# DUF3887 domain-containing protein from Corynebacterium: an antibody interface, mutation by mutation

The target is the DUF3887 domain-containing protein from Corynebacterium, and the binder is an antibody Fv with one heavy and one light chain, each numbered sequentially.

Target: MTATKTTHIAELGEKFLRHIINGEEAETVSMISPKLRKALPWSTIYSVWEDVLTETGAFESFDDTQVTSLGGTRTKEPTSQKLLSKILGTSLVITTLKHEAGEWMARVAFDRHENVIGLLILPVDATEFPF

Starting binder: VH: QVQLQQSGPGLVKPSGTLSLTCAVSGASSEDAAAYSWVRQSPGRGLEWIGGIIPNLGIAYSPSLKSRVTMSVDQPKNQFSLHLTSVTAADTAVYYCARGEKGLGYWGQGTLVTVSS VL: DIQLTQSPSSLSVSVGDRVTITCRASQALSKRLAWYQQKPGKAPKLLLYAVDNLESGVPSRFSGSGSGTDFTLTISSLQPEDFATYYCQHGALTRFFGGGTKVEIK

Co-folded model of the target and the binder:
């Protein structure tokens, strides 16, 4: 992945998260792969975001946004992760969400068409997660 | 006809690991549902242990998070609870539950007793 | 941590009474507040979600209201099958429960 493409994917990851942060339903949904919209409906995404706000207060900034490739060695996985690991050109954006009273790790997976195919919002100290 | 069927041992020795599994039937594993474990000690209220929304997040009760692990096996439509280093204080009825807007579906409950 | 305090912890009432149960949060909450009914030896049953939406099959005598830190479950005319313990709960991923309110026969 070239430096220009890495920068672009990182910006897409933060853009997707910023749409959620700003409560922008249509913009968020438009970035999600049609194949995943049933599994990632806006009401579910926003309910998790509201829990994040309740526990740790207002969002302040992204920190240490990184891009990596999903792929390589495949292990035993649930069906949804198995799909992600088999899609060529999959990219993963990983960032820290800094809030008034805590931090979260966000992970956003993109397919080769730059649609979102996965989202995780986890405690920063989480050690087990599907991607 | 969504049903949750719990399985796992009802007796665990102190310092051991409590392990329970909940099998879900009548619902798609691809739905955006929250999967939770909740327990209830004798004569006490409901205590949330942890929850998973597959493809979105995992959270554990702050008081238990150092000892708890949950997982989902989406192909089998099952989710599991592991609680390590148990003491008598962990004796409770354990429920699995599933829902999108609230926990609309509950397992039958499993009494787990921590005793030598 | 969010704490949910239910009031009263118990009450004695008669069939036909209007029952009001309060759930107070330690900080302002979103509208993802649910109410559950539990009878002895049984799993909880979802009554209401998102403050005021009835779960399918729940009688219309149950209603909910509130926002911010104060939420209320109301039973407009208590029926014999409504003697139970009631719990409020907040969250979607996290599921913090109130301490419960036991509704007993007077």
């Amino acid at each position: 992945m070239t430096a220009t493409k890495t920068t672009h994917i990182a910006e897409l990851g933060e853009k997707f998260l910023r749409h959620i942060i700003n409560g922008e339903e249509a913009e968020t949904v438009s970035m999600i792969s049609p194949k995943l919209r049933k599994a990632l409906p806006w009401s579910t995404i926003y309910s998790v975001w509201e829990d994040v706000l309740t526990e740790t207060g207002a969002f302040e900034s992204f920190d240490d946004t990184q891009v990596t490739s999903l792929g390589g060695t495949r292990t035993k996985e649930p069906t949804s992760q198995k799909l992600l690991s088999k899609i060529l050109g999959t990219s993963l954006v990983i960032t820290t969400l800094k809030h008034e009273a805590g931090e979260w790790m966000a992970r956003v997976a993109f397919d080769r068409h730059e649609n979102v195919i996965g989202l995780l919002i986890l405690p920063v100290d989480a050690t087990e997660f599907p991607f | 006809q969504v049903q949750l069927q719990q399985s796992g041992p009802g007796l665990v020795k102190p310092s051991g690991t409590l392990s329970l599994t909940c099998a879900v039937s009548g619902a798609s594993s691809e739905d955006a549902a929250a999967y939770s474990w909740v327990r209830q000690s004798p004569g006490r209220g409901l205590e949330w242990i942890g929850g998973i929304i597959p493809n979105l997040g995992i959270a554990y009760s702050p008081s238990l998070k150092s000892r708890v692990t949950m997982s989902v096996d989406q192909p089998k439509n099952q989710f599991s609870l592991h609680l390590t280093s148990v003491t008598a204080a962990d004796t409770a009825v354990y429920y699995c539950a599933r829902g999108e807007k609230g926990l609309g579906y509950w397992g039958q409950g499993t009494l787990v007793t921590v005793s030598s | 941590d969010i704490q949910l305090t239910q009031s009263p912890s118990s009450l004695s009432v008669s069939v036909g009474d209007r029952v009001t149960i309060t759930c107070r949060a330690s900080q302002a909450l979103s509208k993802r507040l649910a109410w559950y009914q539990q009878k002895p030896g049984k799993a909880p049953k979802l009554l209401l979600y998102a403050v005021d939406n009835l779960e399918s099959g729940v009688p219309s005598r149950f209603s909910g209201s509130g926002s911010g830190t104060d939420f209320t479950l109301t039973i407009s005319s208590l029926q014999p099958e409504d003697f139970a313990t009631y719990y409020c709960q907040h969250g979607a991923l996290t599921r913090f429960f109130g301490g419960g309110t036991k509704v007993e026969i007077k």

The structures and the binding outcomes described here are all computed by models, and none should be taken as a laboratory measurement.

## Light-chain CDR1 and CDR3

Trial 1 combines two light-chain mutations, R32K in CDR1 and G91S in CDR3. Together they likely make a looser binder than the parent sequence, the best design so far, which therefore stays unchanged. In the parent, light Arg32 forms salt bridges with target Glu50 and Asp51, and its side chain hydrogen-bonds to the backbone of target Ser47. Light Gly91 makes only slight contact with target Asp51. The model finds no dependable placement for either new residue, so the contacts cannot divide the loss between them.

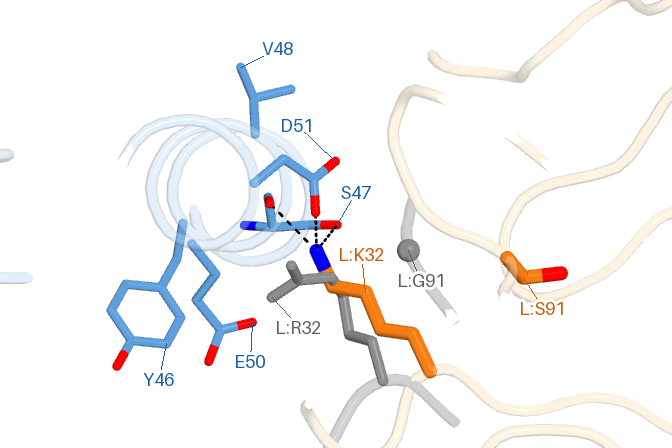
Close-up of light R32K and G91S near target Tyr46, Ser47, Val48, Glu50 and Asp51, with old side chains gray, new ones orange and target residues blue. These views use one predicted model apiece and draw its polar contacts as dashes; the description keeps to bonds found in a majority of the models.

Trial 2 makes one mutation in light CDR3, F96L. The variant is thought to be about as able to bind the target as the parent sequence, which is kept. Light Phe96 only grazes target Glu55, and Leu96 has no lasting contact with the target. An aromatic ring offers an acidic side chain little, which may be why its removal costs so little.

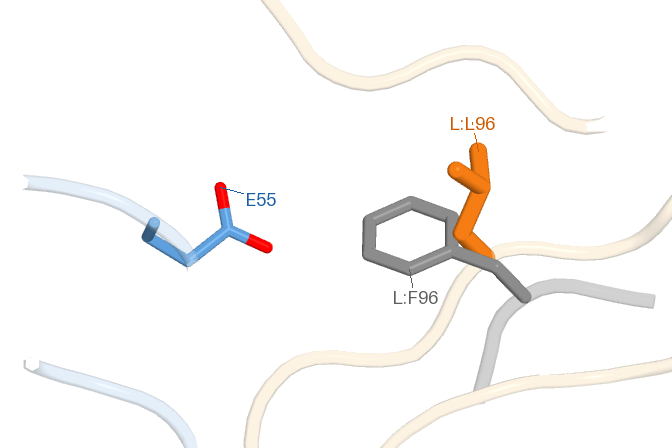
Close-up of light F96L near target Glu55.

Trial 3 returns to light CDR3 with G91F. Carrying it, the binder is predicted to bind far worse than the parent sequence, and the mutation is dropped. Light Gly91 has no side chain and lies lightly against target Asp51. The model cannot place Phe91 reliably. The likely problem is size: a large ring has to fit where there was only a hydrogen atom.

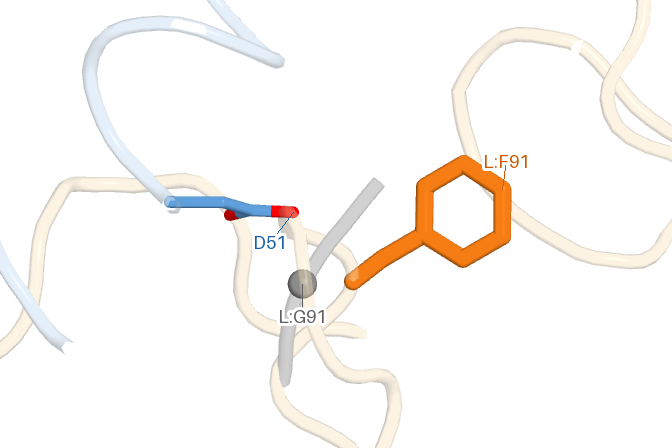
Close-up of light G91F near target Asp51, with the variant laid onto the earlier design's pose.

Trial 4 pairs two light CDR1 mutations, S30G and R32P. Against the target, this variant is predicted to perform worse than the parent sequence, which again stands. Light Ser30 touches target Glu50 only slightly, and Gly30 holds no steady contact. The larger change is at position 32, where Pro32 keeps just a faint touch on Glu50 in place of arginine's salt bridges and hydrogen bond. Proline's side chain has neither charge nor polar group, which plausibly accounts for those lost contacts, although the trial does not separate the two mutations.

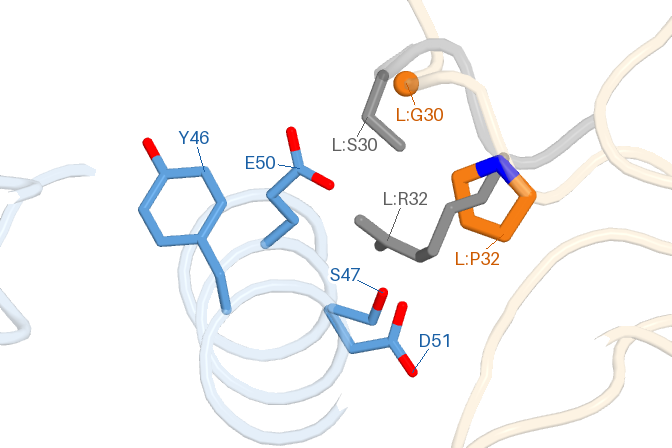
Close-up of light S30G and R32P near target Tyr46, Ser47, Glu50 and Asp51.

Trial 5 tests light R32K alone. It likely makes the binder neither tighter nor looser than the parent sequence, and it is not carried forward. Lys32 keeps the hydrogen bond to the backbone of target Ser47 and the salt bridges with target Glu50 and Asp51. Light Ala92 loses its contact with Ser47. Lysine carries the same positive charge as arginine, which probably explains the near-equal result. Set beside trial 1, this suggests that G91S was responsible for most of the loss there.

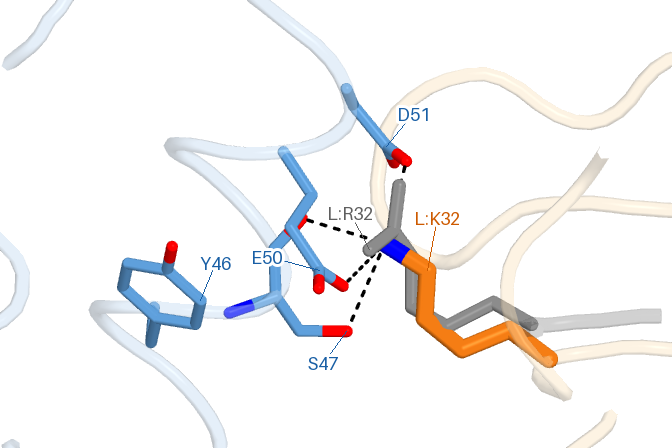
Close-up of light R32K near target Tyr46, Ser47, Glu50 and Asp51.

## Heavy CDR2 and the facing light loops

Trial 6 joins L56P in heavy CDR2 with F96A in light CDR3. The double variant is thought to be far less able to bind the target than the parent sequence, which remains in place. Heavy Leu56 sits against target Thr44, Ile45, Val48 and Leu119, and its backbone hydrogen-bonds with the backbones of Leu119 and Ile121. Light Phe96 only brushes target Glu55. Neither new residue is placed dependably. Proline lacks the backbone hydrogen that most residues can offer, so L56P may disturb the backbone pairing. The mild result of F96L hints that heavy position 56 matters more, but F96A was never tried alone.

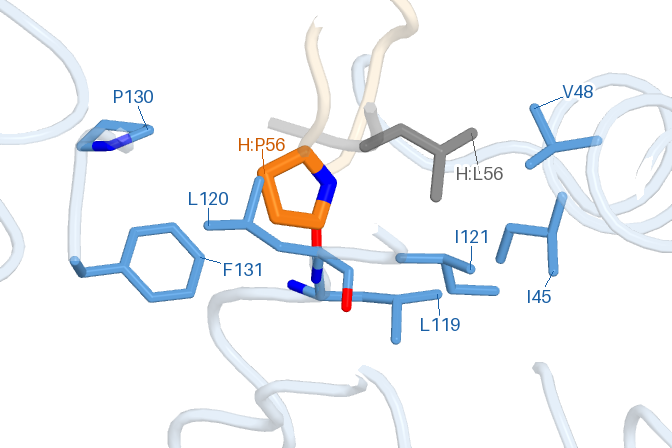
Close-up of heavy L56P near target Ile45, Val48, Leu119, Leu120, Ile121, Pro130 and Phe131, with the variant laid onto the earlier design's pose.

Trial 7 makes the light CDR1 mutation S30A. Carrying it, the binder is predicted to bind much like the parent sequence, and the mutation is not kept. Serine and alanine both make the same slight contact with target Glu50. The serine hydroxyl appears to contribute little here, since removing it changes almost nothing.

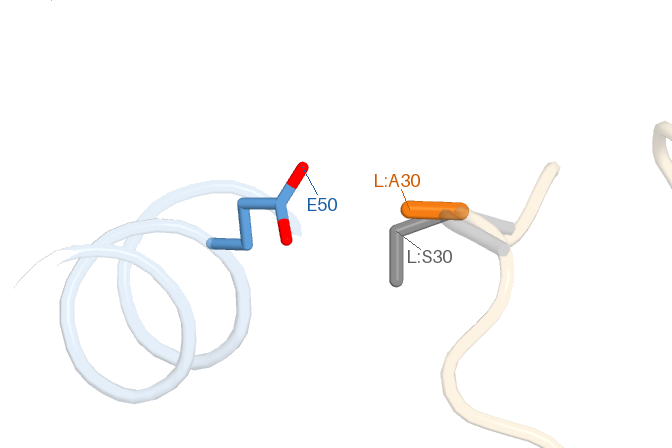
Close-up of light S30A near target Glu50.

## Heavy CDR1 and light CDR3

Trial 8 moves to heavy CDR1 with E30L. Against the target, this variant is predicted to perform worse than the parent sequence, so glutamate stays. Heavy Glu30 makes only a marginal contact with target Ala39, and the model gives Leu30 no reliable position. So slight a contact does not explain the loss. The mutation does remove a negative charge from the loop, but the model shows no partner for that charge.

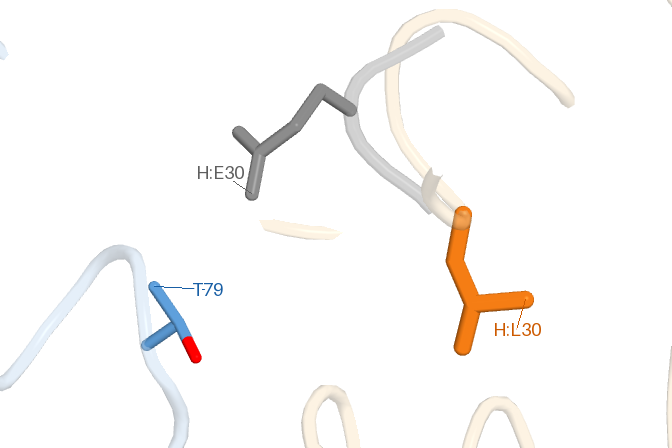
Close-up of heavy E30L near target Thr79, with the variant laid onto the earlier design's pose.

Trial 9 places glutamine in light CDR3 with G91Q. It likely makes a much looser binder than the parent sequence, which is retained. Gly91 only skims target Asp51, and Gln91 cannot be placed with any certainty. Like phenylalanine, glutamine is far larger than glycine. As one is polar and the other aromatic, bulk is the likelier shared difficulty.

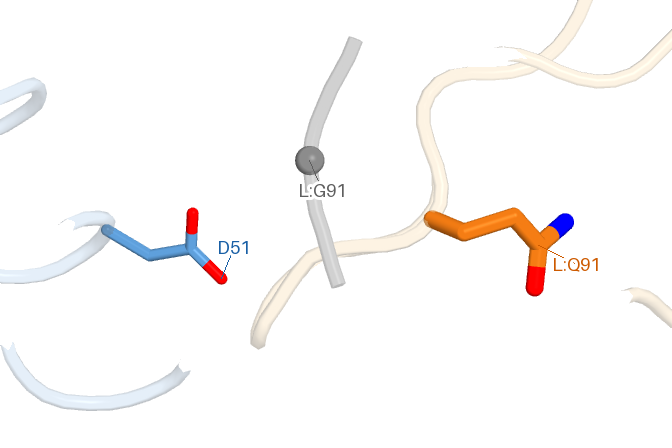
Close-up of light G91Q near target Asp51.

Trial 10 makes the heavy CDR1 mutation A32R. The variant is thought to be far less able to bind the target than the parent sequence, and alanine is kept. The small side chain of heavy Ala32 rests against target Pro41 and Thr44. No trustworthy placement emerges for Arg32. A long, charged side chain probably suits this spot poorly, where a methyl group touches a nonpolar proline.

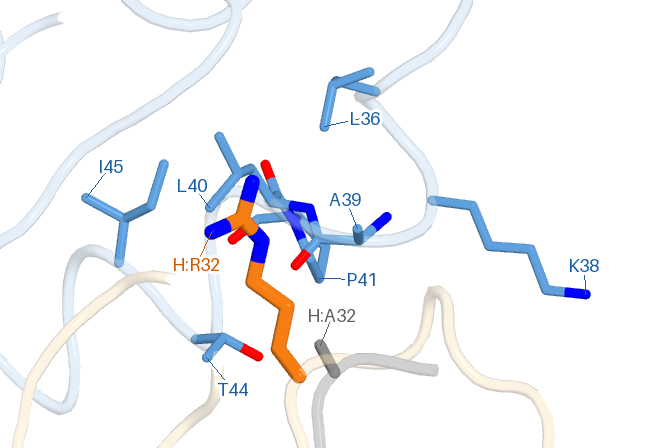
Close-up of heavy A32R near target Leu36, Lys38, Ala39, Leu40, Pro41, Thr44 and Ile45, with the variant laid onto the earlier design's pose.

Trial 11 makes the light CDR3 mutation T94R. Carrying it, the binder is predicted to bind better than the parent sequence, so T94R joins the parent from here on. Light Thr94 had offered a backbone hydrogen bond to target Asp51. Arg94 instead lies along target Glu55 and forms a salt bridge with it, while light Ile2 loses its contact with target Thr54. The new pairing of opposite charges is the likely source of the gain.

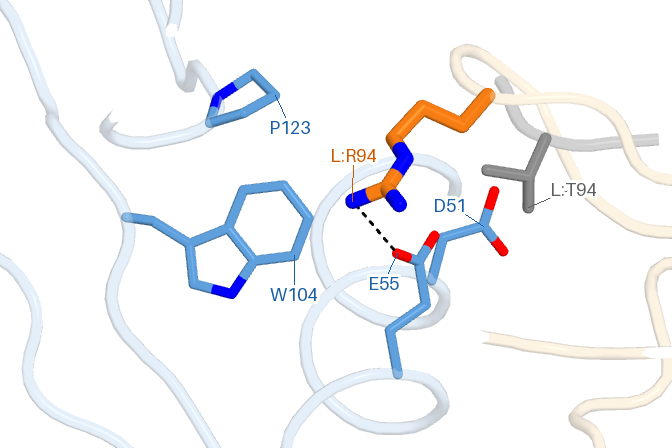
Close-up of light T94R near target Asp51, Glu55, Trp104 and Pro123.

## Heavy CDR2 and light CDR1

Trial 12 makes the heavy CDR2 mutation G57E. Against the target, this variant is predicted to perform far worse than the parent sequence, and glycine remains. Heavy Gly57 runs close to target Leu119, Leu120 and Ile121, touching each only slightly, and Glu57 has no dependable placement. A bulky, negatively charged side chain is likely unwelcome beside three greasy residues.

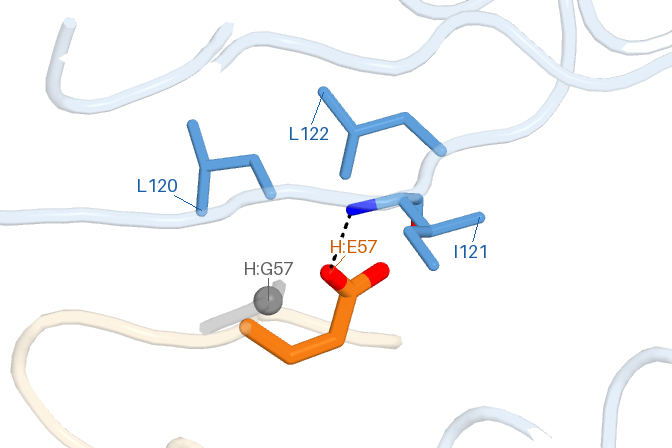
Close-up of heavy G57E near target Leu120, Ile121 and Leu122.

Trial 13 combines N55L in heavy CDR2 with S30N in light CDR1. Together they likely make a tighter binder than the parent sequence, and both are carried forward. Heavy Asn55 has a backbone-to-backbone hydrogen bond with target Leu119. Leu55 keeps it and adds contact with target Leu36, Leu40 and Leu83, a good match for a nonpolar side chain. Light Ser30 hydrogen-bonds through its backbone to target Thr54. Asn30 does the same, and its side chain adds hydrogen bonds to Asp51, Thr54 and the backbone of Glu50. Heavy Asp73 also gains a salt bridge with target Lys82, while heavy Leu56 loses its backbone bond with Ile121. The gain belongs to the pair, as neither mutation was tested alone.

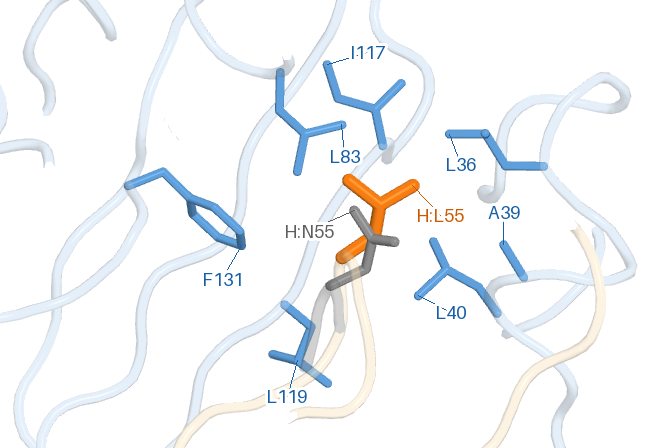
Close-up of heavy N55L near target Leu36, Ala39, Leu40, Leu83, Ile117, Leu119 and Phe131.

Trial 14 makes the heavy CDR2 mutation L56K. The variant is thought to be far less able to bind the target than the parent sequence, which keeps its leucine. Heavy Leu56 lies among target Leu40, Thr44, Ile45 and Leu119, and the model cannot settle Lys56 there. A positive charge is probably costly in such a largely nonpolar setting.

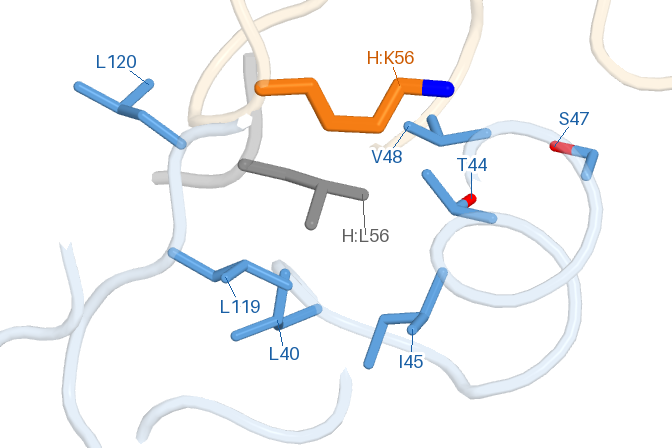
Close-up of heavy L56K near target Leu40, Thr44, Ile45, Ser47, Val48, Leu119 and Leu120.

Trial 15 makes the light CDR1 mutation R32N. Carrying it, the binder is predicted to bind better than the parent sequence, and R32N is carried forward. Arg32 had salt bridges with target Glu50 and Asp51. Asn32 gives these up, but its side chain hydrogen-bonds to Asp51 and to the backbone of target Ser47. Elsewhere, the heavy framework gains contacts with target Ser80 and Lys82, while heavy Lys65 and Asp73 lose their salt bridges with target Asp125 and Lys82. Asparagine can evidently serve this polar spot without a charge, but the contacts do not fully explain why it should do better than arginine.

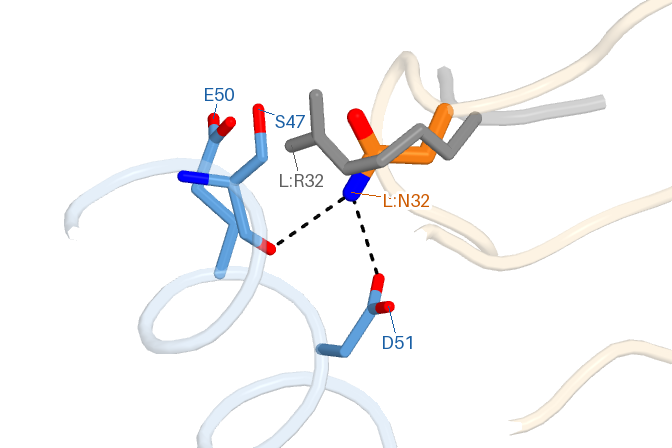
Close-up of light R32N near target Ser47, Glu50 and Asp51.

Trial 16 combines A59R in heavy CDR2 with N30S in light CDR1. Against the target, this variant is predicted to perform worse than the parent sequence, so neither mutation is kept. Heavy Ala59 has no steady contact, whereas Arg59 reaches target Pro123. Light Ser30 still touches target Glu50 and hydrogen-bonds to Asp51, but the bonds to Thr54 and the Glu50 backbone are gone. The whole binder also shifts, and heavy Leu55 loses its backbone bond with Leu119. Losing asparagine's extra hydrogen bonds may contribute, though the trial cannot separate that from A59R.

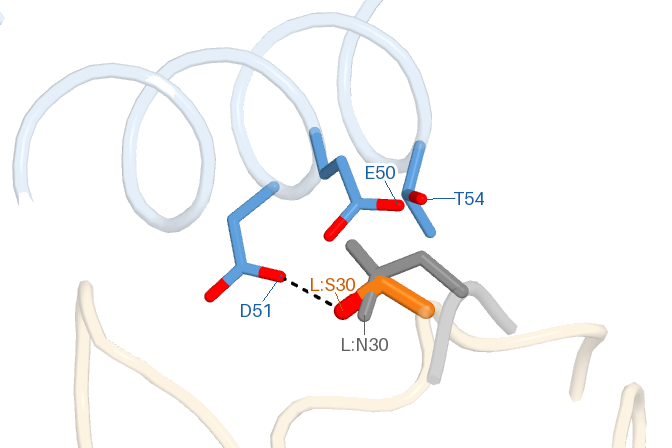
Close-up of light N30S near target Glu50, Asp51 and Thr54.

Trial 17 makes the heavy CDR2 mutation L56Y. It likely makes a looser binder than the parent sequence, which stands. Leu56 touches target Leu40, Thr44, Ile45, Val48 and Leu119, whereas Tyr56 meets only Pro123. The binder shifts, and heavy Leu55 again loses its backbone bond with Leu119. Tyrosine's larger, partly polar side chain probably does not fit where leucine did.

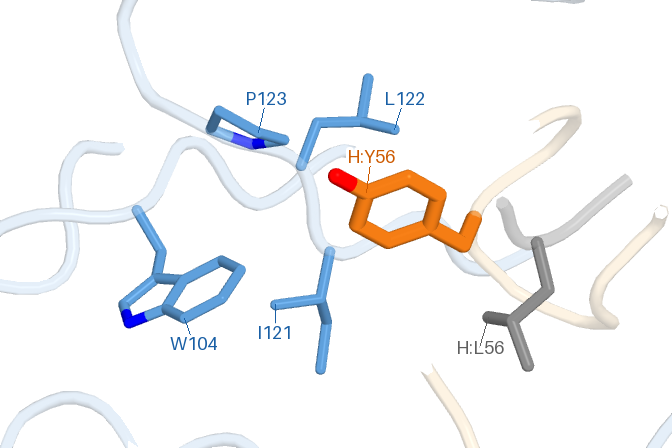
Close-up of heavy L56Y near target Trp104, Ile121, Leu122 and Pro123, with the old binder laid onto the new pose.

## The final design

The best design overall is the parent sequence left standing after trial 17. It carries heavy N55L and light S30N, R32N and T94R, and is predicted to bind far better than the starting binder.

Final binder: VH: QVQLQQSGPGLVKPSGTLSLTCAVSGASSEDAAAYSWVRQSPGRGLEWIGGIIPLLGIAYSPSLKSRVTMSVDQPKNQFSLHLTSVTAADTAVYYCARGEKGLGYWGQGTLVTVSS VL: DIQLTQSPSSLSVSVGDRVTITCRASQALNKNLAWYQQKPGKAPKLLLYAVDNLESGVPSRFSGSGSGTDFTLTISSLQPEDFATYYCQHGALRRFFGGGTKVEIK

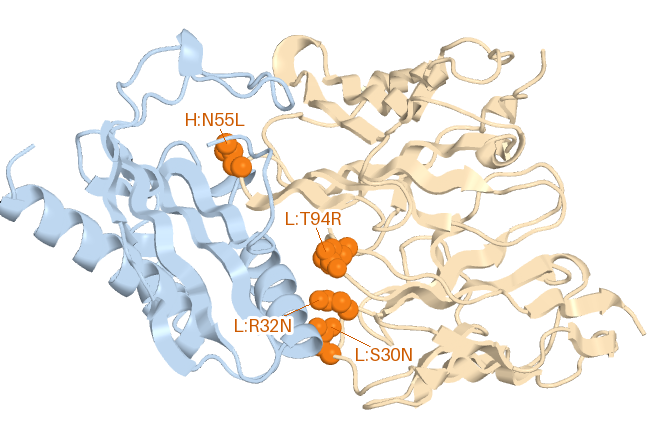
The whole final complex, with the target pale blue, the binder pale orange and the side chains that differ from the start shown as orange spheres.

## What this target wants from a binder

The predictions favor a nonpolar heavy CDR2. Leucine at heavy position 56 fills a mostly greasy patch around target Thr44, Ile45, Val48 and Leu119. Lysine and tyrosine both do worse there, as does proline in a double mutation. Leucine at heavy position 55 reaches target Leu36, Leu40, Leu83 and Ile87, although its benefit was seen only together with S30N. Heavy position 57 is best left as glycine, at least in preference to glutamate, and heavy position 32 favors small alanine over arginine. Glutamate at heavy position 30 is preferred to leucine, for reasons the contacts leave open.

The light chain faces an acidic stretch, target Glu50, Asp51 and Glu55, and calls for polar or positively charged side chains. Arginine at position 94 pairs with Glu55. At position 32, arginine and lysine perform alike and asparagine does better, so hydrogen bonding there seems to matter more than charge. Asparagine at position 30 looks favorable, but every trial that added or removed it also changed another residue. Position 91 should stay glycine: phenylalanine and glutamine are both strongly disfavored, and serine also appears harmful. Position 96 tolerates leucine in place of phenylalanine, so it is a less critical site.

The heavy framework, from Ser71 to Pro75, also lies along target residues 80 to 84 in the final model. No trial changed those positions, so their importance remains untested even in prediction.